Side-chain preferences of a nanobody against a DUF4325 protein

The site on this DUF4325 domain-containing protein from Nostocales posed a problem of mixed chemistry. Its helices present aromatic and aliphatic side chains among charged ones, so a binder must cover nonpolar surface while leaving nearby charges solvated or paired. All structures and binding outcomes described here were computed, and none was measured.

The target sequence was: MNRFIFPTAQSENTVTVCITDVLGDKFCVVCEDGKRVYEHIAAVFNAGKRVRLSFKNGEDITSAFLAEAFFRLYANYPEELVDTSLSIADVNSDDAADIECIIQDVKDFLKNPQRFRDAIVAVMGEDSL

The starting nanobody sequence was: QVQLVESGGGLVQAGGSLRLSCAASGFTSPAIFVGWYRQAPGKQRELVAAIIIYDEEWYGDSVKGRFTISRGNAKNTVYLQMNSLSVEDTAVYYCARLTRPRGSTSLDDLEVYWGQGTQVTVSS

Co-folded model of the target and the binder:
């Protein structure tokens, strides 16, 4: 599913969550910011609605912020629900690619954490991980 | 251009505390591993503490209960809080980051980056 295709019309079952409005800041850089964004998305999901997550006016989107938000979403909701109920809007192509990589990493980790450990051990040589 | 910069080292009395920082800049992919290593004179470098993937913490047996690794509010910063320090904790502490190149989805493409190190000296 291509979550980066943005419909021009919204159904009344879709809520736009604008990251800068949630945070009161154009910088999305800290893990706590990701938790706050997760909480807003979760509230909409719990109401049985879909979310259009808008990065409009945002700057310096960080891997820590994104990972925190998406890890909490995929850990607390079925993967299929998140994939079908969350769309991402107002991002450039580089940021869209970064976001998709982070989402895929979160999904892959939740499905098989040992594979990630094995890869880390293979490169870092730390058998005790 | 990617960079890891450690800070917060110094001289401290036994029983004291220090907080090390590892600031990452220029990275566009999330880290799957951030670790603090240390190397004492005449010894091999050893892993002390790590954050694995997003939130899993790992600690070496010699530091469990005394050291805490955490993510900070600053962009791509990881901390090591070191409490109840003893002379055996004297070492150069290094930050290591394991991540993928931009655009890669393969765990076979992982790259390791090291900081310059910061000296911690615990006096008795």
């Amino acid at each position: 599913m291509n979550r980066f295709i943005f419909p021009t019309a919204q159904s009344e079952n879709t809520v736009t969550v604008c990251i800068t409005d949630v945070l009161g800041d154009k910088f999305c850089v800290v893990c706590e910011d990701g938790k706050r964004v997760y909480e807003h998305i979760a509230a909409v999901f719990n109401a049985g609605k879909r979310v259009r997550l808008s990065f409009k006016n945002g700057e310096d989107i960080t891997s820590a912020f994104l990972a925190e938000a998406f890890f909490r979403l995929y850990a607390n909701y079925p993967e299929e629900l998140v994939d079908t109920s969350l769309s991402i809007a107002d991002v450039n192509s580089d940021d869209a690619a970064d976001i998709e990589c982070i989402i895929q990493d979160v999904k892959d980790f939740l499905k098989n954490p040992q594979r990630f450990r094995d890869a880390i051990v293979a490169v870092m040589g730390e058998d005790s991980l | 251009q990617v960079q890891l910069v450690e800070s917060g080292g110094g001289l401290v009395q036994a029983g004291g505390s220090l907080r090390l920082s590892c600031a990452a800049s220029g990275f566009t992919s999330p880290a799957i591993f951030v670790g603090w290593y240390r190397q004492a004179p005449g010894k091999q470098r050893e892993l002390v503490a790590a954050i694995i993937i997003y939130d899993e913490e790992w600690y070496g047996d010699s530091v469990k209960g005394r050291f805490t690794i955490s993510r900070g509010n600053a962009k791509n910063t990881v901390y090591l809080q070191m409490n109840s320090l003893s002379v055996e904790d004297t070492a150069v502490y290094y930050c290591a980051r394991l991540t993928r190149p931009r655009g890669s989805t393969s765990l076979d493409d992982l790259e390791v980056y090291w900081g310059q190190g910061t000296q911690v000296t615990v006096s008795s």

Residues are numbered sequentially along each chain, not by an antibody scheme. Replacements were always in the binder, and target residues are identified as such.

1. Replacing Asp55 with Glu and Leu107 with Tyr left predicted affinity about as it was. In CDR2, Asp55 had lain near the like charge of target Glu68, whereas Glu55 paired with target Arg117, which lost its salt bridge to binder Glu56. In CDR3, Tyr107 hydrogen-bonded to target Asp105 but gave up leucine's contacts with target Arg115 and Ala119. Gains may have offset losses, and the starting design was retained.

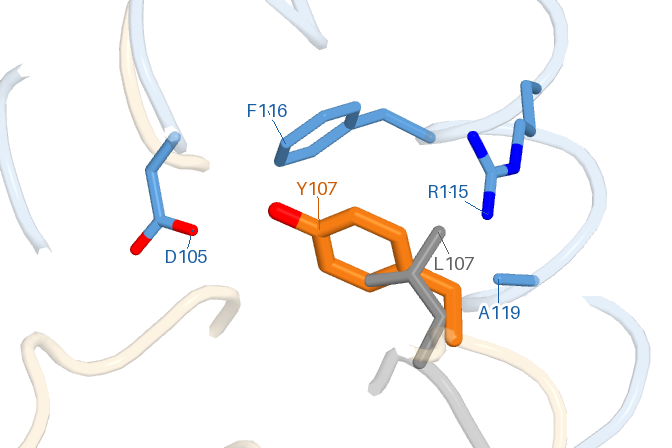
Leu107 to Tyr, with the old side chain gray, the new one orange, and target Asp105, Arg115, Phe116 and Ala119 blue. These views use one predicted model apiece and draw its polar contacts as dashes; the text follows the consensus of the predictions, so the two can differ.

2. As a result of Tyr54 to Ile and Leu98 to Trp, predicted affinity was neither gained nor lost. Tyr54 in CDR2 had touched target Ala67, Asp105 and Val106, hydrogen-bonding to the backbone of the last. In a shifted pose, Ile54, which has no hydroxyl, met target Glu68 and Phe71 instead. Trp98 in CDR3 kept target Ile120 and Val123 but lost Met124. Neither replacement was kept.

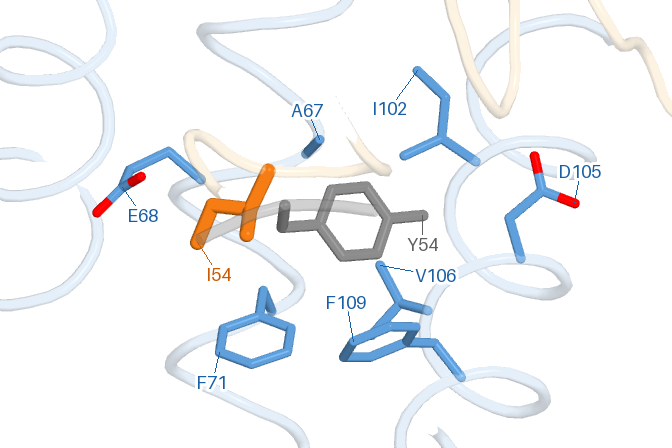
Tyr54 to Ile, with target residues including Ala67, Glu68, Phe71, Asp105 and Val106.

3. Following Pro30 to Arg and Asp55 to Phe, the target was predicted to be bound far better than by the starting design. In CDR1, Pro30 had touched target Ser63 and Ile102, while the longer Arg30 lay against target Asp98, Cys101 and Ile102. Phe55 removed a negative charge beside target Glu68 and covered target Ala67 and Phe71. Better charge matching and nonpolar burial were both plausible causes, although neither replacement was tested alone. This became the best design so far.

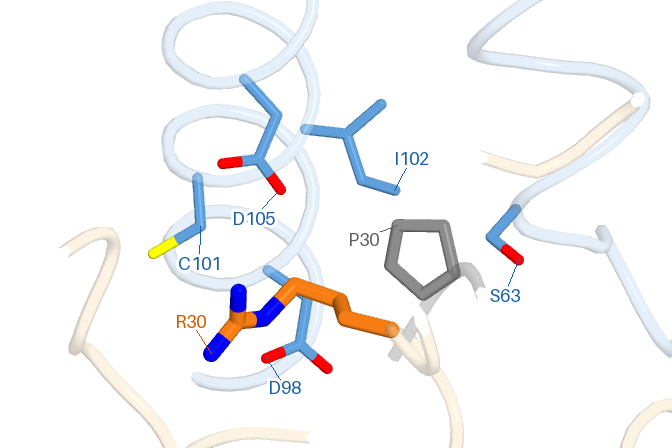
Pro30 to Arg, with target Ser63, Asp98, Cys101, Ile102 and Asp105.

4. Ile53 to Leu with Phe55 to Asp left modelled affinity essentially unchanged. Leu53 in CDR2 retained target Phe109 and Phe116 and added Asp105, while Asp55 traded the ring's packing for renewed proximity to target Glu68. Either new contacts compensated, including those of binder Arg100 with target Cys101 and Gln104, or Arg30 had supplied much of the preceding gain. The pair was set aside.

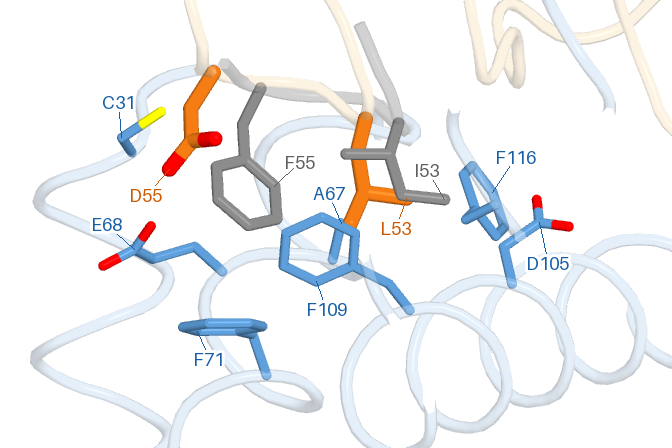
Ile53 to Leu and Phe55 to Asp, with target residues including Glu68, Phe71, Phe109 and Phe116.

5. Ile53 to Tyr resulted in no clear gain or loss of computed affinity. Both side chains rested on target Phe109 and Phe116, suggesting that this aromatic patch accepted a ring but was served equally by an aliphatic group. Ile53 remained.

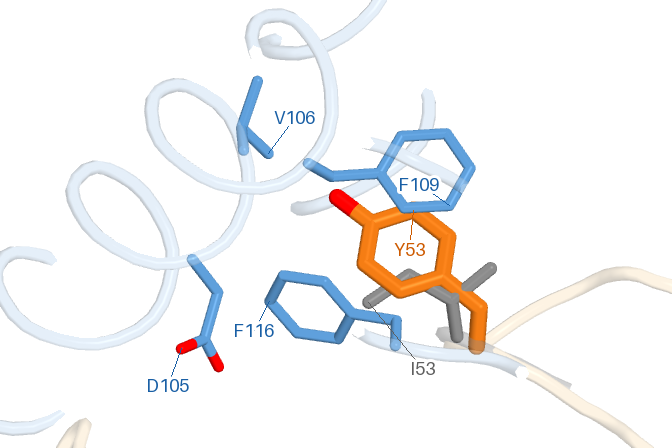
Ile53 to Tyr, with target Asp105, Val106, Phe109 and Phe116.

6. After Arg102 to Lys, the target was expected to be bound about as well as by the best design so far. The CDR3 arginine had formed salt bridges with target Asp94 and Asp98, whereas lysine reached only Asp94. One charge pair apparently sufficed, but Arg102 was retained.

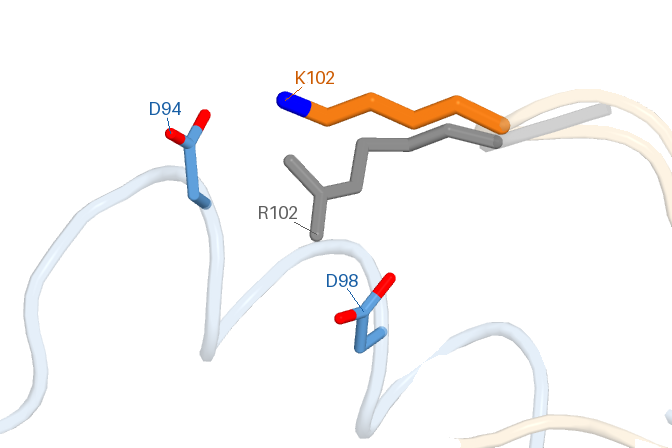
Arg102 to Lys, with target Asp94 and Asp98.

7. Phe33 to Ile and Leu107 to Met together made little difference to predicted affinity. Phe33 in CDR1 had covered target Ile120, Met124 and Leu129, while the smaller Ile33 met target Phe116 and Ile120. Met107 kept target Arg115 and Phe116 but lost Ala119. The pose shifted, perhaps letting these still nonpolar side chains find equivalent packing. Neither was carried forward.

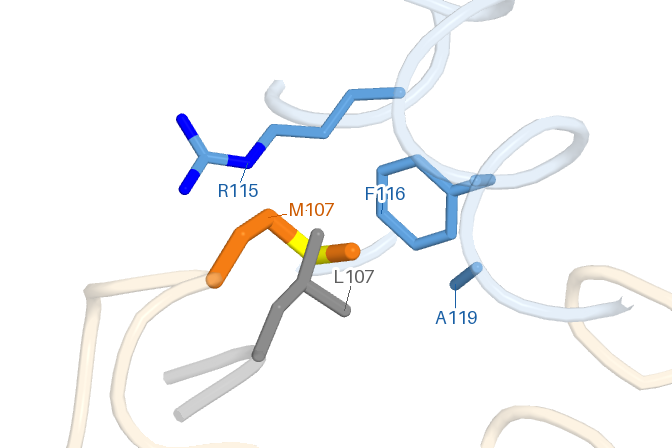
Leu107 to Met, with target Arg115, Phe116 and Ala119.

8. As a result of Phe55 to Asp and Arg102 to Pro, predicted affinity fell. Asp55 again exchanged contact with target Ala67 and Phe71 for a like charge near target Glu68, and Pro102 forfeited the salt bridges to target Asp94 and Asp98. Because Asp55 had been tolerated in round 4, the cause may have been the missing charge or constrained backbone at 102, alone or together with Asp55. Both were discarded.

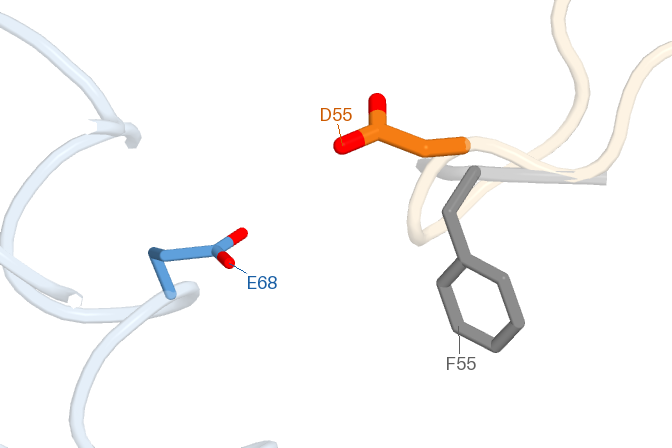
Phe55 to Asp near target Glu68, with the old binder laid onto the new pose.

9. Following Gly103 to Lys and Leu107 to Phe, modelled binding was comparable to that of the best design so far. Position 103 in CDR3 only grazed target Cys101 with either residue. Phe107 met the same target Arg115, Phe116 and Ala119 as leucine, so the added bulk seemed to offer little. The round 3 design stood.

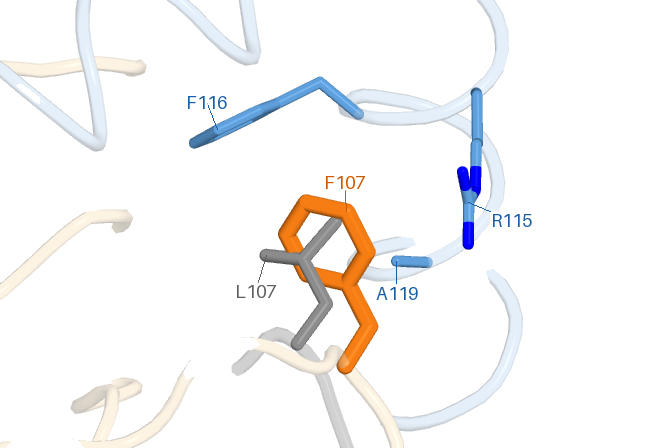
Leu107 to Phe, with target Arg115, Phe116 and Ala119.

10. Changing Glu57 to Thr left computed affinity much as it was. Neither residue at this CDR2 position made lasting contact with the target, which probably explained why removing the charge mattered little. Glu57 stayed.

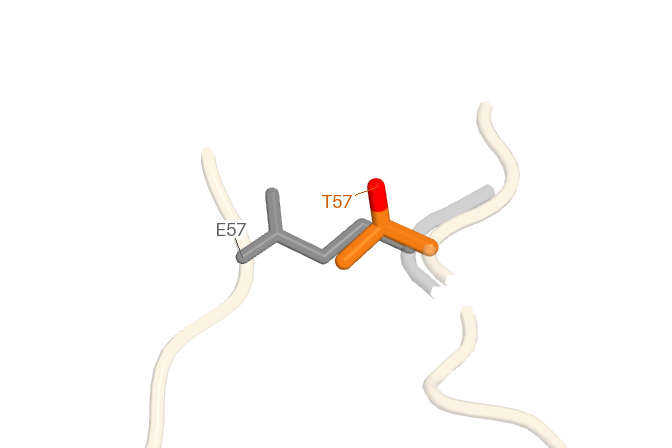
Glu57 to Thr, with no target residue close enough to be drawn.

11. With Ile53 to Met, predicted affinity was neither gained nor lost. The flexible methionine preserved packing against target Phe109 and Phe116 and also reached Asp105. As with leucine and tyrosine, covering the two rings appeared to matter more than exact shape, and the replacement was not adopted.

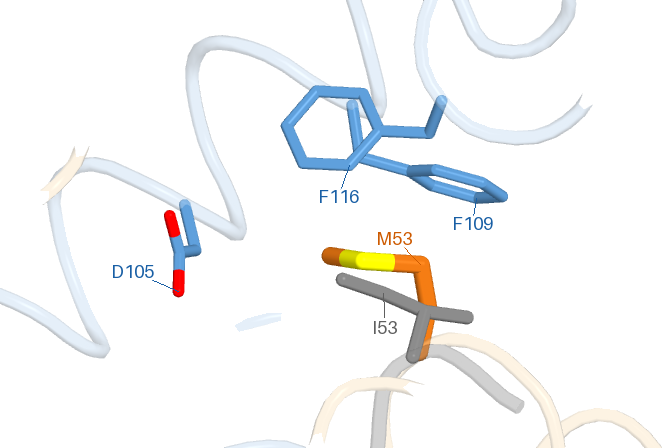
Ile53 to Met, with target Asp105, Phe109 and Phe116.

12. Following Arg100 to Lys and Val112 to Pro, both in CDR3, the target was predicted to be bound better than by the best design so far. Lys100 preserved the salt bridge to target Asp105 and also packed against that residue. Pro112 kept valine's contact with target Val123 but lost Met124. A closer fit by lysine or a loop stiffened by proline could have contributed, but their effects were not separated. Both were carried forward.

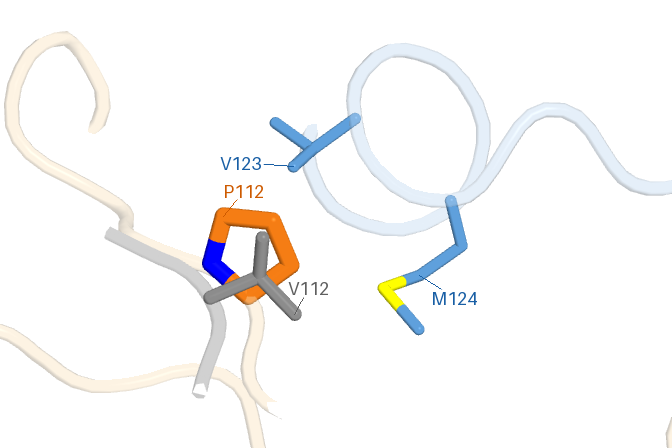
Val112 to Pro, with target Val123 and Met124.

13. Changing Glu56 to Met improved predicted affinity. This CDR2 position gave up a salt bridge to target Arg117 and instead settled against target Phe71 and Phe109. Methionine packs readily on aromatic rings, and burying them was probably worth more than a charge pair competing with water. The variant became the best design so far.

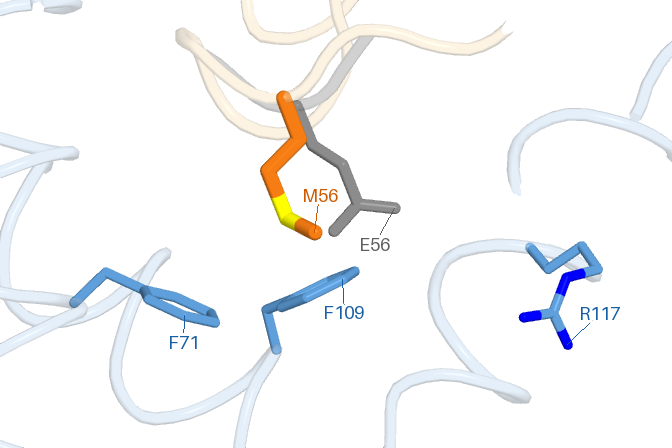
Glu56 to Met, with target Phe71, Phe109 and Arg117.

14. As a result of Ile32 to Leu and Phe55 to Arg, a large amount of predicted affinity was lost. Leu32 in CDR1 kept isoleucine's contacts with target Asp105 and Phe116. Arg55 still lay on target Ala67 and Phe71 and even formed a salt bridge with target Glu68, although binder Arg102 lost its bridge to target Asp98. Placing a charge against nonpolar surface may have been costly, but the altered branching at 32 could not be excluded. Neither replacement was retained.

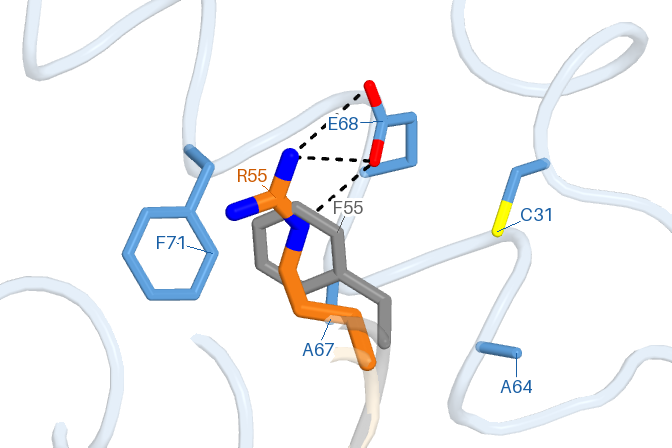
Phe55 to Arg, with target Cys31, Ala64, Ala67, Glu68 and Phe71.

15. After Phe33 to Tyr and Leu98 to Ile, expected binding was about level with the best design so far. Tyr33 kept target Ile120 and added Leu129, while Ile98 covered target Ile120, Val123 and Met124 just as leucine had. These conservative replacements seemed to preserve the nonpolar fit, and they were not taken up.

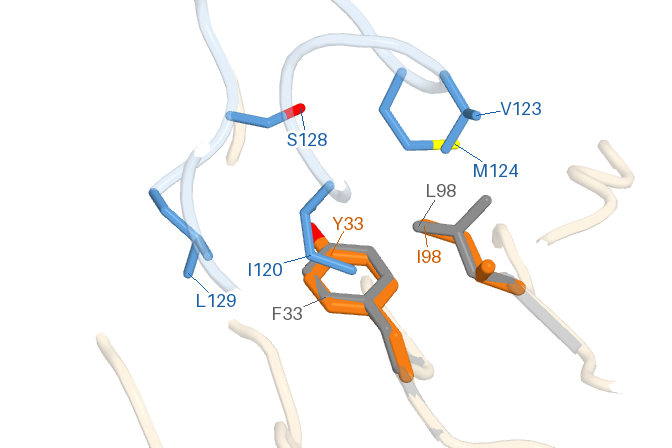
Leu98 to Ile and Phe33 to Tyr, with target Ile120, Val123, Met124, Ser128 and Leu129.

16. Phe55 to Tyr with Arg102 to Tyr weakened predicted affinity. Tyr55 touched the same target Ala67, Glu68 and Phe71 as phenylalanine. Tyr102 lost the salt bridge to target Asp98 and merely brushed target Asp94 and Ala97. Together with rounds 6 and 8, this suggested a preference for positive charge at 102, although burial of the new hydroxyl at 55 might also have contributed. The pair was dropped.

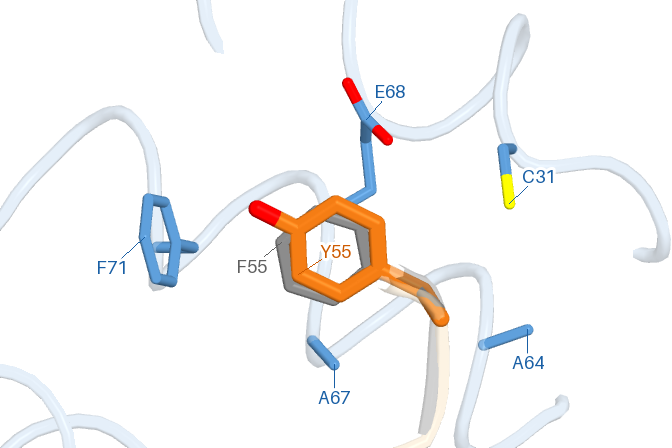
Phe55 to Tyr, with target Cys31, Ala64, Ala67, Glu68 and Phe71.

The best design overall came from round 13 and carried Pro30 to Arg, Asp55 to Phe, Glu56 to Met, Arg100 to Lys and Val112 to Pro. It was predicted to bind far better than the start, through a confidently modelled interface.

Its sequence was: QVQLVESGGGLVQAGGSLRLSCAASGFTSRAIFVGWYRQAPGKQRELVAAIIIYFMEWYGDSVKGRFTISRGNAKNTVYLQMNSLSVEDTAVYYCARLTKPRGSTSLDDLEPYWGQGTQVTVSS

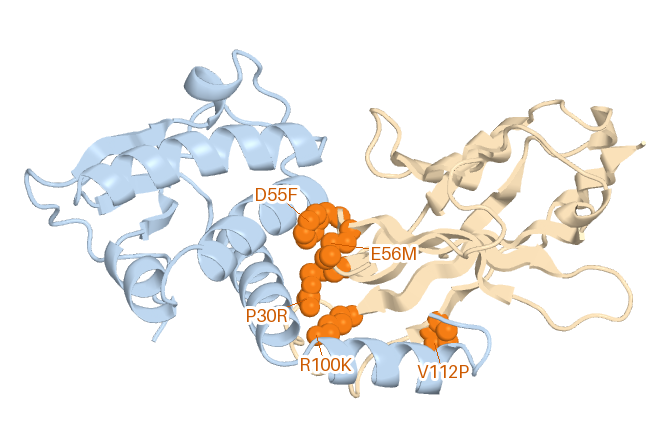
The final complex, with the target pale blue, the binder pale orange, and side chains differing from the start as orange spheres.

The predictions favored a largely nonpolar CDR2 face, with Phe55 and Met56 covering target Ala67, Phe71 and Phe109; only the benefit of Met56 was isolated. Binder position 53 accepted several hydrophobic shapes, as did positions 33, 98 and 107 along the target surface from Phe116 to Met124, where extra bulk brought no evident advantage. Near target Asp98 and Asp105, the favored design placed the positive side chains Arg30, Lys100 and Arg102. With the caution that the evidence came from paired replacements, the predictions argued against putting a charged or more polar residue at 55 and against removing the positive charge at 102. Overall, they favored cations beside the target's aspartates and nonpolar cover over its aromatic rings, even at the cost of a salt bridge.